# Designing a Binder for a Greasy Groove Beside an Acidic Strand

How does one small protein satisfy two very different surfaces at once? The target is a MaoC family dehydratase from a Deltaproteobacteria bacterium, and the sequence shown may be one domain of it. Part of the site is oily and wants hydrophobic side chains. Next to it runs an exposed strand, rich in acidic residues, which offers backbone hydrogen bonds and favors positive charge. Structures and binding outcomes alike are computed here; none is measured.

Target sequence: MTWEIDRSAIGQWGPETTLRVEYGKIREFARAIKDDNPAFTGDDALVPPTFLMTVAHWTEGATSGGVRAVKLDMRRLLHGEQEFEYLKPIRAGDVLRIRSRTKDVFEKQGSRGGNMLFVLMESECRNQRDEVVAYSRNTLIMTEGTVKA

Starting binder sequence, 69 residues: MSNLIAKGRFKVNGEVVDVDLEDITEEEMKEAVKRIRRIMGIKFSENQLRFVPYLASDDYREEGKIKFV

The predicted pose of the binder on its target:
């Protein structure tokens, strides 16, 4: 199977958008997963460790620019890995400036399952002081056969 | 269901904790949480890790809600 890849898009940042880290977003997330650590409360509550996975939802996919290098077929898609890299704390009141890219695309030939396409996605988060505070990275895997729903 | 995350990675200032989330046992989960708490310097519930596969799933992307458990 030959994958359709726009290699000129690899490494290219998509449009930047902003996400206001409102205390209500932190509290809603923390309550939903039943993590009541006091660090996630108060005027300067910390962002929970996995909160960045909600970014696409809050920005309505505006930072999904990395998928432009590969047309994703959800019937063939697996999620392989999720990475969080924290450089500085993120707190209630911060304004995140977020941009995303397809960091890398590569194929691996499976011995029995056919060709697989690995798509490494990366989101960069800067705060209101233009400091990089975090990266969120995930690996998507496209398979030749459909995956079960 | 079919779109699960198999591995997680947390990086803080060069220190890395890798977690194999596929079929993780209770003991493995407790150990992973301890290691991640250590590099992040904050306490948090193991539910942070338990919800990672759901947060990556198509169900979450489509509905956008995390149900109380």
């Amino acid at each position: 199977m030959t994958w359709e890849i726009d290699r000129s898009a690899i490494g290219q940042w998509g449009p930047e958008t902003t996400l206001r880290v409102e205390y209500g977003k932190i509290r809603e997330f923390a309550r939903a997963i039943k993590d009541d650590n006091p660090a996630f409360t108060g005027d300067d509550a910390l962002v929970p460790p996995t909160f960045l996975m909600t970014v696409a939802h809050w920005t309505e996919g505006a930072t999904s620019g990395g998928v432009r290098a590969v047309k994703l077929d959800m019937r063939r898609l697996l999620h392989g890995e999720q990475e969080f890299e924290y450089l500085k704390p993120i707190r209630a009141g911060d304004v995140l400036r977020i941009r995303s890219r397809t960091k890398d695309v590569f194929e691996k030939q499976g011995s029995r399952g056919g060709n697989m396409l690995f798509v490494l996605m990366e989101s960069e988060c800067r705060n209101q002081r233009d400091e990089v505070v975090a990266y969120s990275r995930n690996t998507l895997i496209m398979t030749e056969g459909t995956v079960k729903a | 269901m079919s779109n699960l995350i198999a591995k997680g990675r947390f990086k803080v200032n060069g220190e890395v904790v890798d977690v194999d989330l596929e079929d993780i046992t209770e003991e493995e989960m407790k150990e992973a949480v301890k290691r991640i708490r250590r590099i992040m310097g904050i306490k948090f519930s193991e539910n942070q890790l338990r919800f990672v596969p759901y947060l990556a799933s198509d169900d979450y992307r489509e509905e956008g809600k995390i149900k109380f458990v």

The target's oily part includes Phe29, Ala32, Ile33 and Met53 on its helices, with Phe40, Leu46 and Pro49 on nearby loops. Its acidic strand carries Glu81, Glu83 and Glu85. In the starting model, the binder's first strand pairs with that target strand, while its second helix and neighboring loops cover the oily part. Each variant below is compared with the parent sequence, meaning the best design so far.

## 1. Arg9Ala

Is Arg9Ala likely to be harmful to binding?

Prediction: Yes, likely harmful, and by a large margin. The parent sequence is unchanged.

Arg9 sits in the binder's first strand. Its backbone pairs with target Gln82 and Phe84, and its side chain lies against target Glu83. The alanine variant gives no reliable pose, so its contacts can't be read. A likely reason for the loss is that alanine removes a positive charge beside an acidic residue.

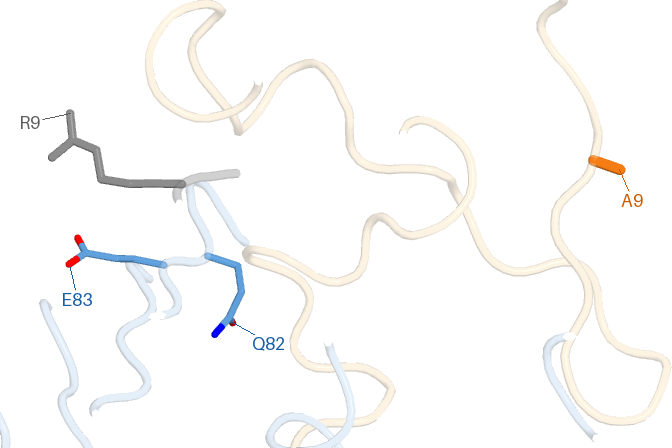
Close-up of Arg9Ala laid onto the earlier design's pose, with the old side chain gray, the new one orange, and target residues Gln82 and Glu83 blue. In every panel, a dashed line is a polar contact in that particular model; the text counts only contacts that most of the models share.

## 2. Phe44Trp

What happens to affinity for the target when Phe44Trp is introduced into the binder?

Prediction: Affinity falls, steeply. The parent sequence stays in place.

Phe44 is a binder loop residue resting against target Phe40 and Pro49. Tryptophan is also aromatic, yet the model can't place this variant with confidence. The extra bulk may not fit, though without a trustworthy pose that remains an inference.

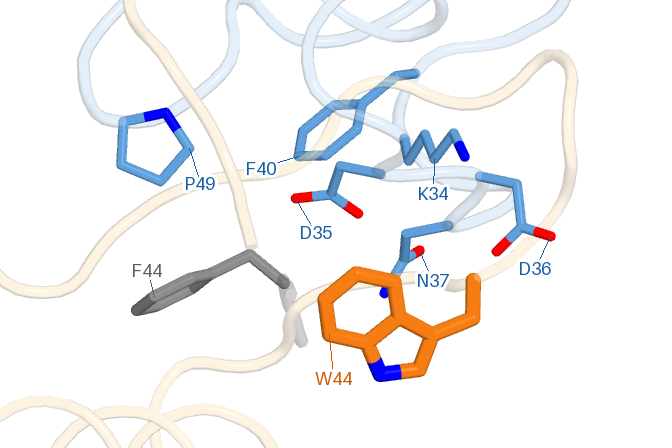
Close-up of Phe44Trp laid onto the earlier design's pose, with target residues including Phe40 and Pro49.

## 3. Phe10Ile

Where does the Phe10Ile variant stand relative to the parent sequence in binding the target?

Prediction: Far behind the reference, so the substitution is not carried forward.

Phe10, in the binder's first strand, covers target Pro49 and Phe84. No dependable pose emerges with isoleucine. Isoleucine is still hydrophobic, so greasiness alone is apparently not enough; the missing aromatic ring is a plausible cause.

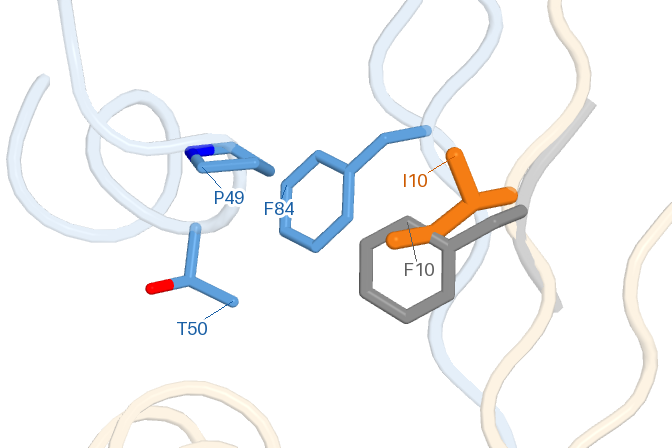
Close-up of Phe10Ile with target residues Pro49, Thr50 and Phe84.

## 4. Phe44Pro

Should the Phe44Pro variant be considered a downgrade from the parent sequence?

Prediction: Yes, a downgrade, plain but not as severe as the tryptophan variant at this position. The parent sequence is kept.

Phe44 again starts out against target Phe40 and Pro49, and again the variant's pose is too uncertain to interpret. Proline is smaller and has no aromatic ring, so it probably covers these two residues less well.

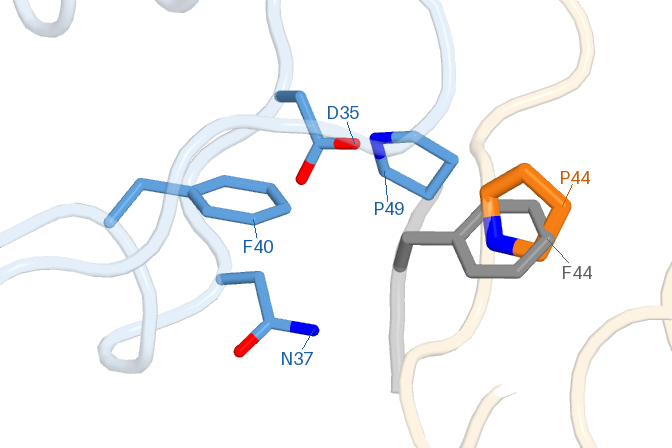
Close-up of Phe44Pro with target residues Asp35, Asn37, Phe40 and Pro49.

## 5. Asn13Glu

Would ordering Asn13Glu give me a better binder than I have now?

Prediction: No, an equivalent binder. The parent sequence does not change.

Asn13 lies in a binder loop at the margin of the interface, with only slight contact to target Tyr86 and Leu87. Glutamate touches them just as lightly. Elsewhere, binder Lys11 gains a modelled salt bridge with target Glu83, but with no predicted benefit overall. A residue this peripheral probably has little influence.

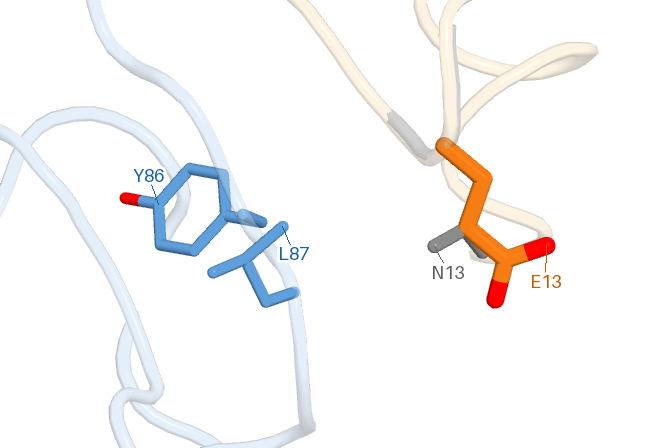
Close-up of Asn13Glu with target residues Tyr86 and Leu87.

## 6. Ile42Tyr

Is Ile42Tyr likely to be harmful to binding?

Prediction: No, likely beneficial, and by a large margin. Tyr42 joins the parent sequence.

Ile42 is a binder loop residue set among target Phe40, Leu46 and Pro49. Tyrosine keeps all three contacts, and its side chain adds a hydrogen bond to the backbone of target Val47. The gain may come from pairing an aromatic ring, which suits the oily surroundings, with a polar group that finds a partner.

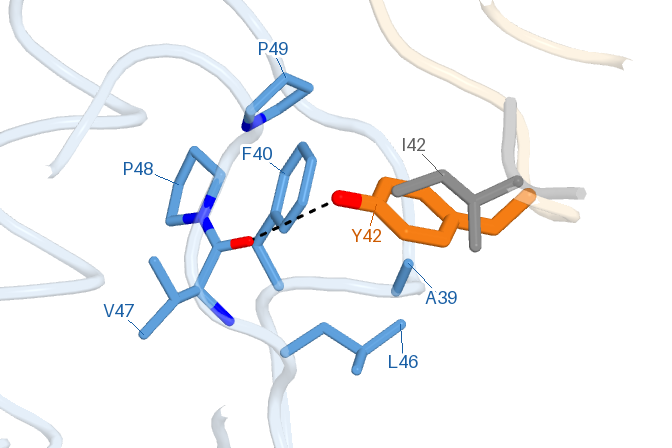
Close-up of Ile42Tyr with target residues including Phe40, Leu46, Val47 and Pro49.

## 7. Leu4Ser

What happens to affinity for the target when Leu4Ser is introduced into the binder?

Prediction: Affinity rises, by a clear but smaller step. Ser4 is carried forward alongside Tyr42.

Leu4, in the loop before the binder's first strand, only grazes target His79 and Gly80. Serine grazes His79 alone. The contacts therefore don't explain the improvement; they show only that a large hydrophobic side chain isn't needed here.

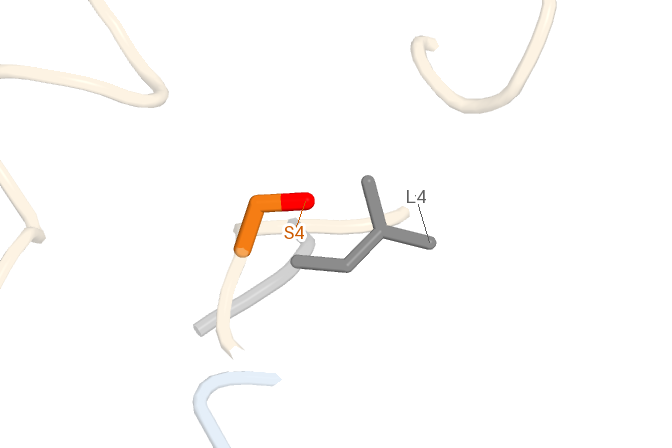
Close-up of Leu4Ser, where no target residue is close enough to be drawn.

## 8. Ile66Phe

Where does the Ile66Phe variant stand relative to the parent sequence in binding the target?

Prediction: Level with the reference. The parent sequence keeps Ile66.

Ile66 belongs to a binder loop near the C-terminus and lies against target Phe29 and Ala32. Phenylalanine holds both contacts, while neighboring binder Phe68 loses its own contact with Ala32. The larger ring may simply trade one hydrophobic contact for another.

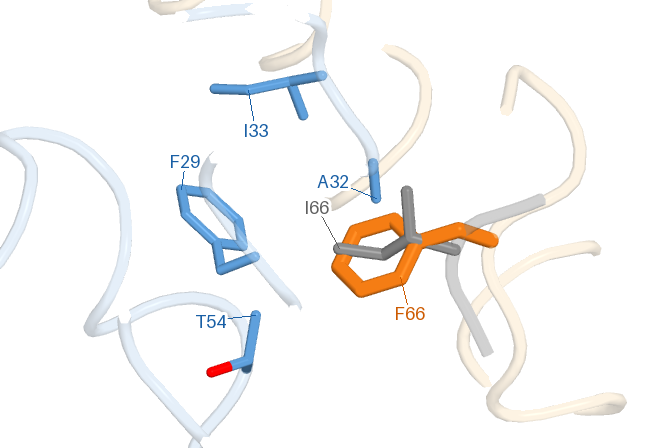
Close-up of Ile66Phe with target residues Phe29, Ala32, Ile33 and Thr54.

## 9. Ile5Phe

Should the Ile5Phe variant be considered a downgrade from the parent sequence?

Prediction: No, essentially a lateral move. Ile5 remains.

Ile5, in a binder loop, packs against target His79, Glu81 and Gln82. Phenylalanine keeps those contacts and reaches Gly80 as well. Both side chains are hydrophobic, and the additional contact brings no predicted advantage.

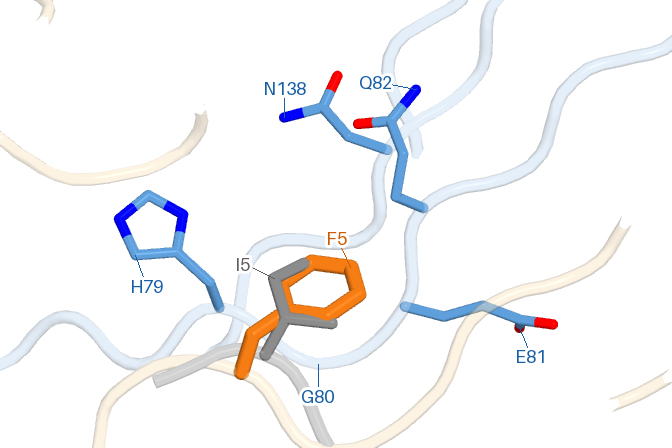
Close-up of Ile5Phe with target residues including His79, Gly80, Glu81 and Gln82.

## 10. Gln48Asn

Would ordering Gln48Asn give me a better binder than I have now?

Prediction: No, an equivalent binder. Gln48 stays.

Gln48, on the binder's second helix, touches target Ile33 and Pro49 and hydrogen-bonds to Asp35 and Thr50. Asparagine preserves these partners, although one bond to Thr50 now comes from the binder's backbone rather than its side chain. Both residues carry an amide, which probably explains the tolerance.

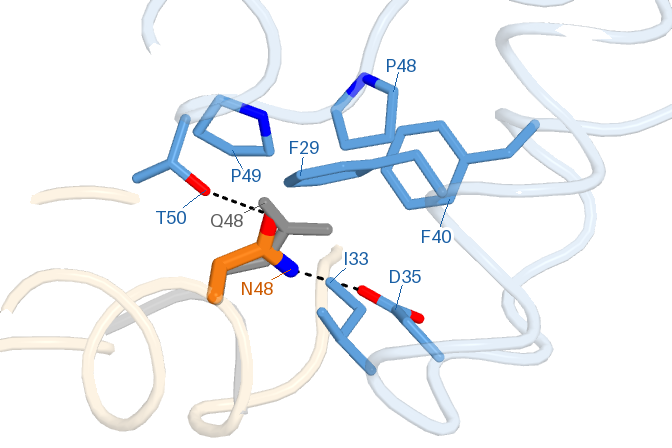
Close-up of Gln48Asn with target residues including Ile33, Asp35, Pro49 and Thr50.

## 11. Ala6Leu

Is Ala6Leu likely to be harmful to binding?

Prediction: No, likely neutral. The parent sequence retains Ala6.

Ala6 precedes the binder's first strand and shares a backbone hydrogen bond with target Gly80. In the leucine variant that bond is absent from the model, leaving light contact with His79 and Gly80. The bond's disappearance carries no predicted cost, so it seems to matter little by itself.

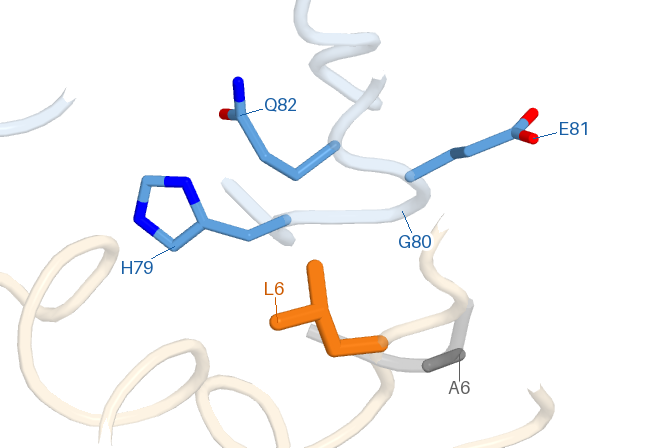
Close-up of Ala6Leu with target residues His79, Gly80, Glu81 and Gln82.

## 12. Phe10Leu/Met40Gly/Phe44Leu/Leu55Tyr

What happens to affinity for the target when Phe10Leu/Met40Gly/Phe44Leu/Leu55Tyr is introduced into the binder?

Prediction: Affinity falls, steeply. None of the four substitutions is kept.

The binder adopts a different pose. Leu10 still meets target Pro49 and Phe84, and adds Tyr86, but loses Thr50. Gly40 gives up the contacts Met40 had with Pro49 and Tyr86. Leu44 leaves Phe40 and Pro49 for faint contacts elsewhere, and Tyr55 loses Phe29 and Met53. Lost hydrophobic cover is the likely theme, but the four effects can't be separated.

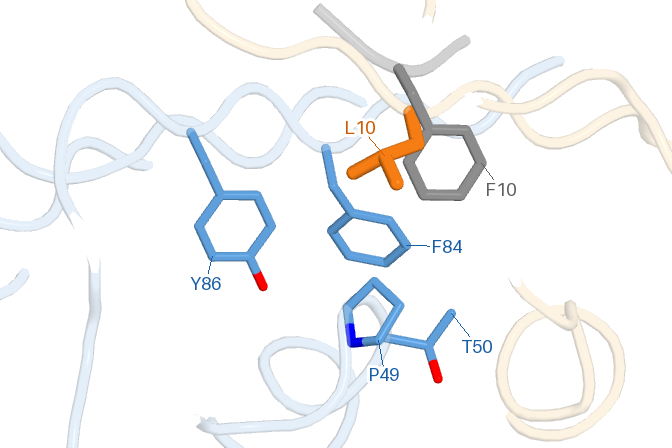
Close-up of Phe10Leu from this variant with target residues Pro49, Thr50, Phe84 and Tyr86.

## 13. Met1Tyr/Lys43Ser/Phe44Lys/Phe51Ser

Where does the Met1Tyr/Lys43Ser/Phe44Lys/Phe51Ser variant stand relative to the parent sequence in binding the target?

Prediction: Far behind the reference. The parent sequence is unaltered.

Beforehand, binder Met1 has no steady contact, Lys43 makes a backbone hydrogen bond to target Asn37, Phe44 covers Phe40 and Pro49, and Phe51 on the second helix meets Ile33. The variant has no reliable pose. Putting polar side chains at 44 and 51, against an oily surface, may contribute, but no single substitution can be blamed.

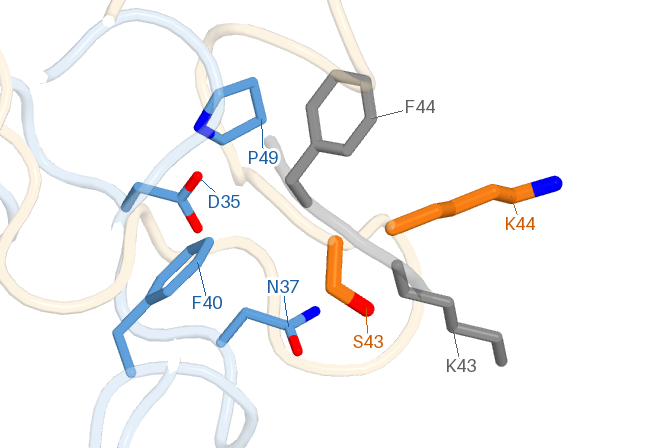
Close-up of Phe44Lys and Lys43Ser laid onto the earlier design's pose, with target residues Asp35, Asn37, Phe40 and Pro49.

## 14. Ala6Leu/Gly8Ala/Met40Leu/Ile66Phe

Should the Ala6Leu/Gly8Ala/Met40Leu/Ile66Phe variant be considered a downgrade from the parent sequence?

Prediction: No, an upgrade, of clear but moderate size. All four substitutions enter the parent sequence.

Leu6 and Ala8 touch the target only lightly. Leu40, on the binder's first helix, keeps Met40's contacts with target Pro49 and Tyr86. Phe66 holds Phe29 and exchanges Ala32 for Thr54. Some contacts vanish, including Tyr42's hydrogen bond to Val47, so the contacts don't account for the gain. Ala6Leu and Ile66Phe are each neutral alone; the credit belongs to the set.

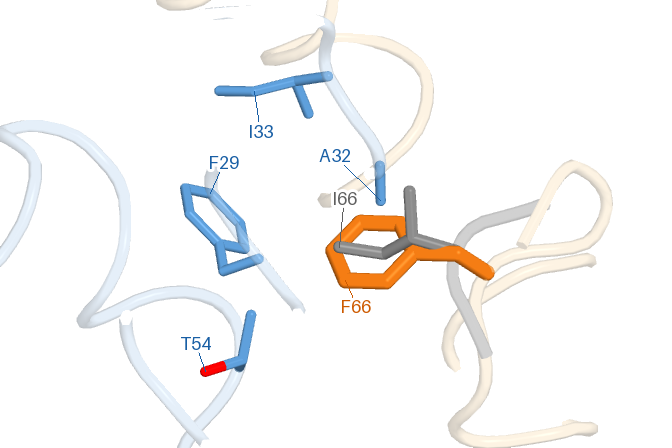
Close-up of Ile66Phe from this variant with target residues Phe29, Ala32, Ile33 and Thr54.

## 15. Gln48Asn, in the updated parent

Would ordering Gln48Asn give me a better binder than I have now?

Prediction: No, an equivalent binder. Gln48 stays once more.

The new background doesn't alter the picture. Asparagine still touches target Ile33 and Pro49 and still hydrogen-bonds to Asp35 and Thr50. The shared amide again offers a simple explanation.

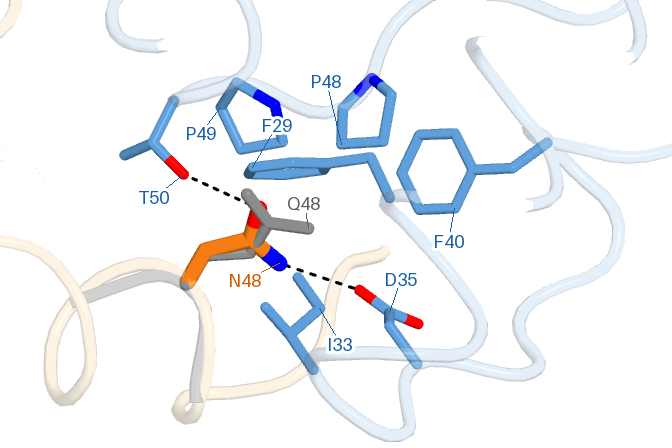
Close-up of Gln48Asn in the updated parent with target residues including Ile33, Asp35, Pro49 and Thr50.

## 16. Phe10Leu/Ser45Ala/Val52Lys/Leu55Val

Is Phe10Leu/Ser45Ala/Val52Lys/Leu55Val likely to be harmful to binding?

Prediction: Yes, likely harmful, and by a large margin. The parent sequence is retained.

The pose shifts. Leu10 loses target Pro49, and Ala45 loses a backbone hydrogen bond to Asp35. On the second helix, Lys52 drops Val52's contacts with Thr50 and Met53, while Val55 gives up Phe29 and Met53. Binder Lys11 gains a salt bridge with Glu83, evidently too little to compensate. A charged lysine fits poorly near oily residues, but the damage can't be assigned to it alone.

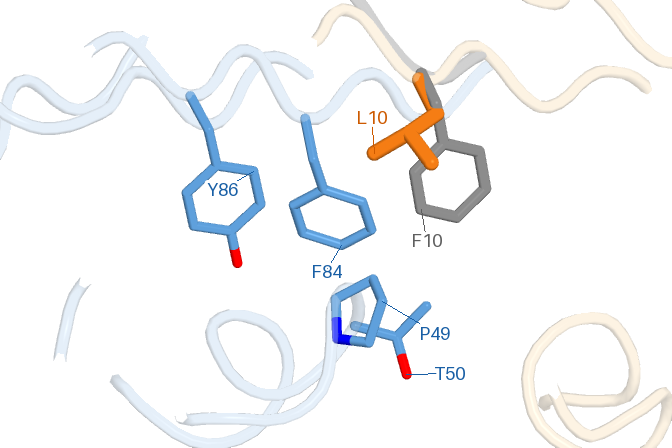
Close-up of Phe10Leu from this variant with target residues Pro49, Thr50, Phe84 and Tyr86.

## 17. Phe51Leu

What happens to affinity for the target when Phe51Leu is introduced into the binder?

Prediction: Affinity holds steady. Phe51 remains in the parent sequence.

Phe51 faces target Ile33 from the binder's second helix, and leucine makes the same contact. Both side chains are hydrophobic, which is probably what this position needs.

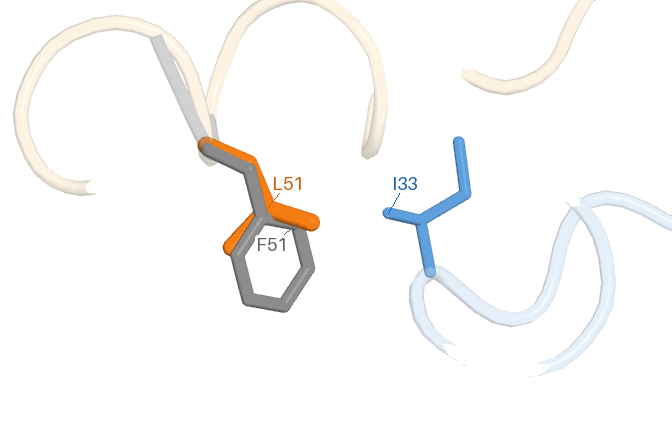
Close-up of Phe51Leu with target residue Ile33.

## What this target wants from a binder

The best design overall is the parent sequence left after the last trial. It carries Leu4Ser, Ala6Leu, Gly8Ala, Met40Leu, Ile42Tyr and Ile66Phe, and is predicted to bind far better than the starting design.

Final binder sequence: MSNSILKARFKVNGEVVDVDLEDITEEEMKEAVKRIRRILGYKFSENQLRFVPYLASDDYREEGKFKFV

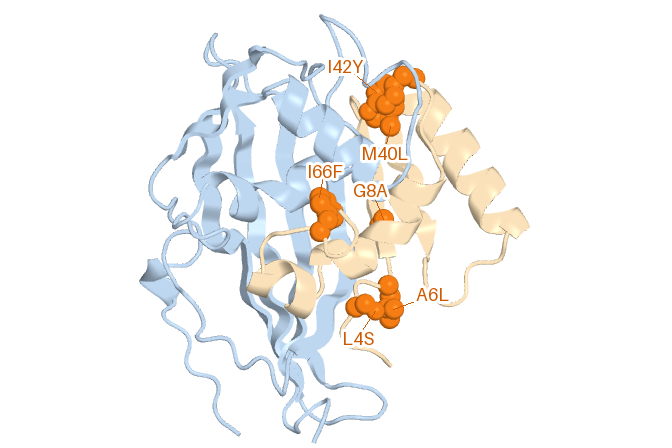
The whole final complex, with the target pale blue, the binder pale orange, and side chains that differ from the start shown as orange spheres.

On the acidic strand, the predictions favor keeping Arg9, which in the final model forms salt bridges with target Glu81 and Glu83. Lys7 and Lys11 pair with the same strand, but were never varied.

In the oily part, they favor phenylalanine at binder positions 10 and 44. Isoleucine at 10 fails alone, as do tryptophan and proline at 44; other replacements there fail only in company. Tyrosine is the clear choice at 42. Position 40 accepts leucine as part of a successful set, and position 51 accepts phenylalanine or leucine. Hydrophobic residues at 52 and 55 look sensible, though their replacements were tested only in groups.

Position 48 wants an amide, either glutamine or asparagine. Positions 5, 13 and 66 tolerate the changes tried, and serine is favored at 4. What to avoid, on these predictions, is removing the positive charge at 9 or disturbing the aromatic residues at 10 and 44. Polar or charged side chains facing the oily part are also suspect, though less firmly established.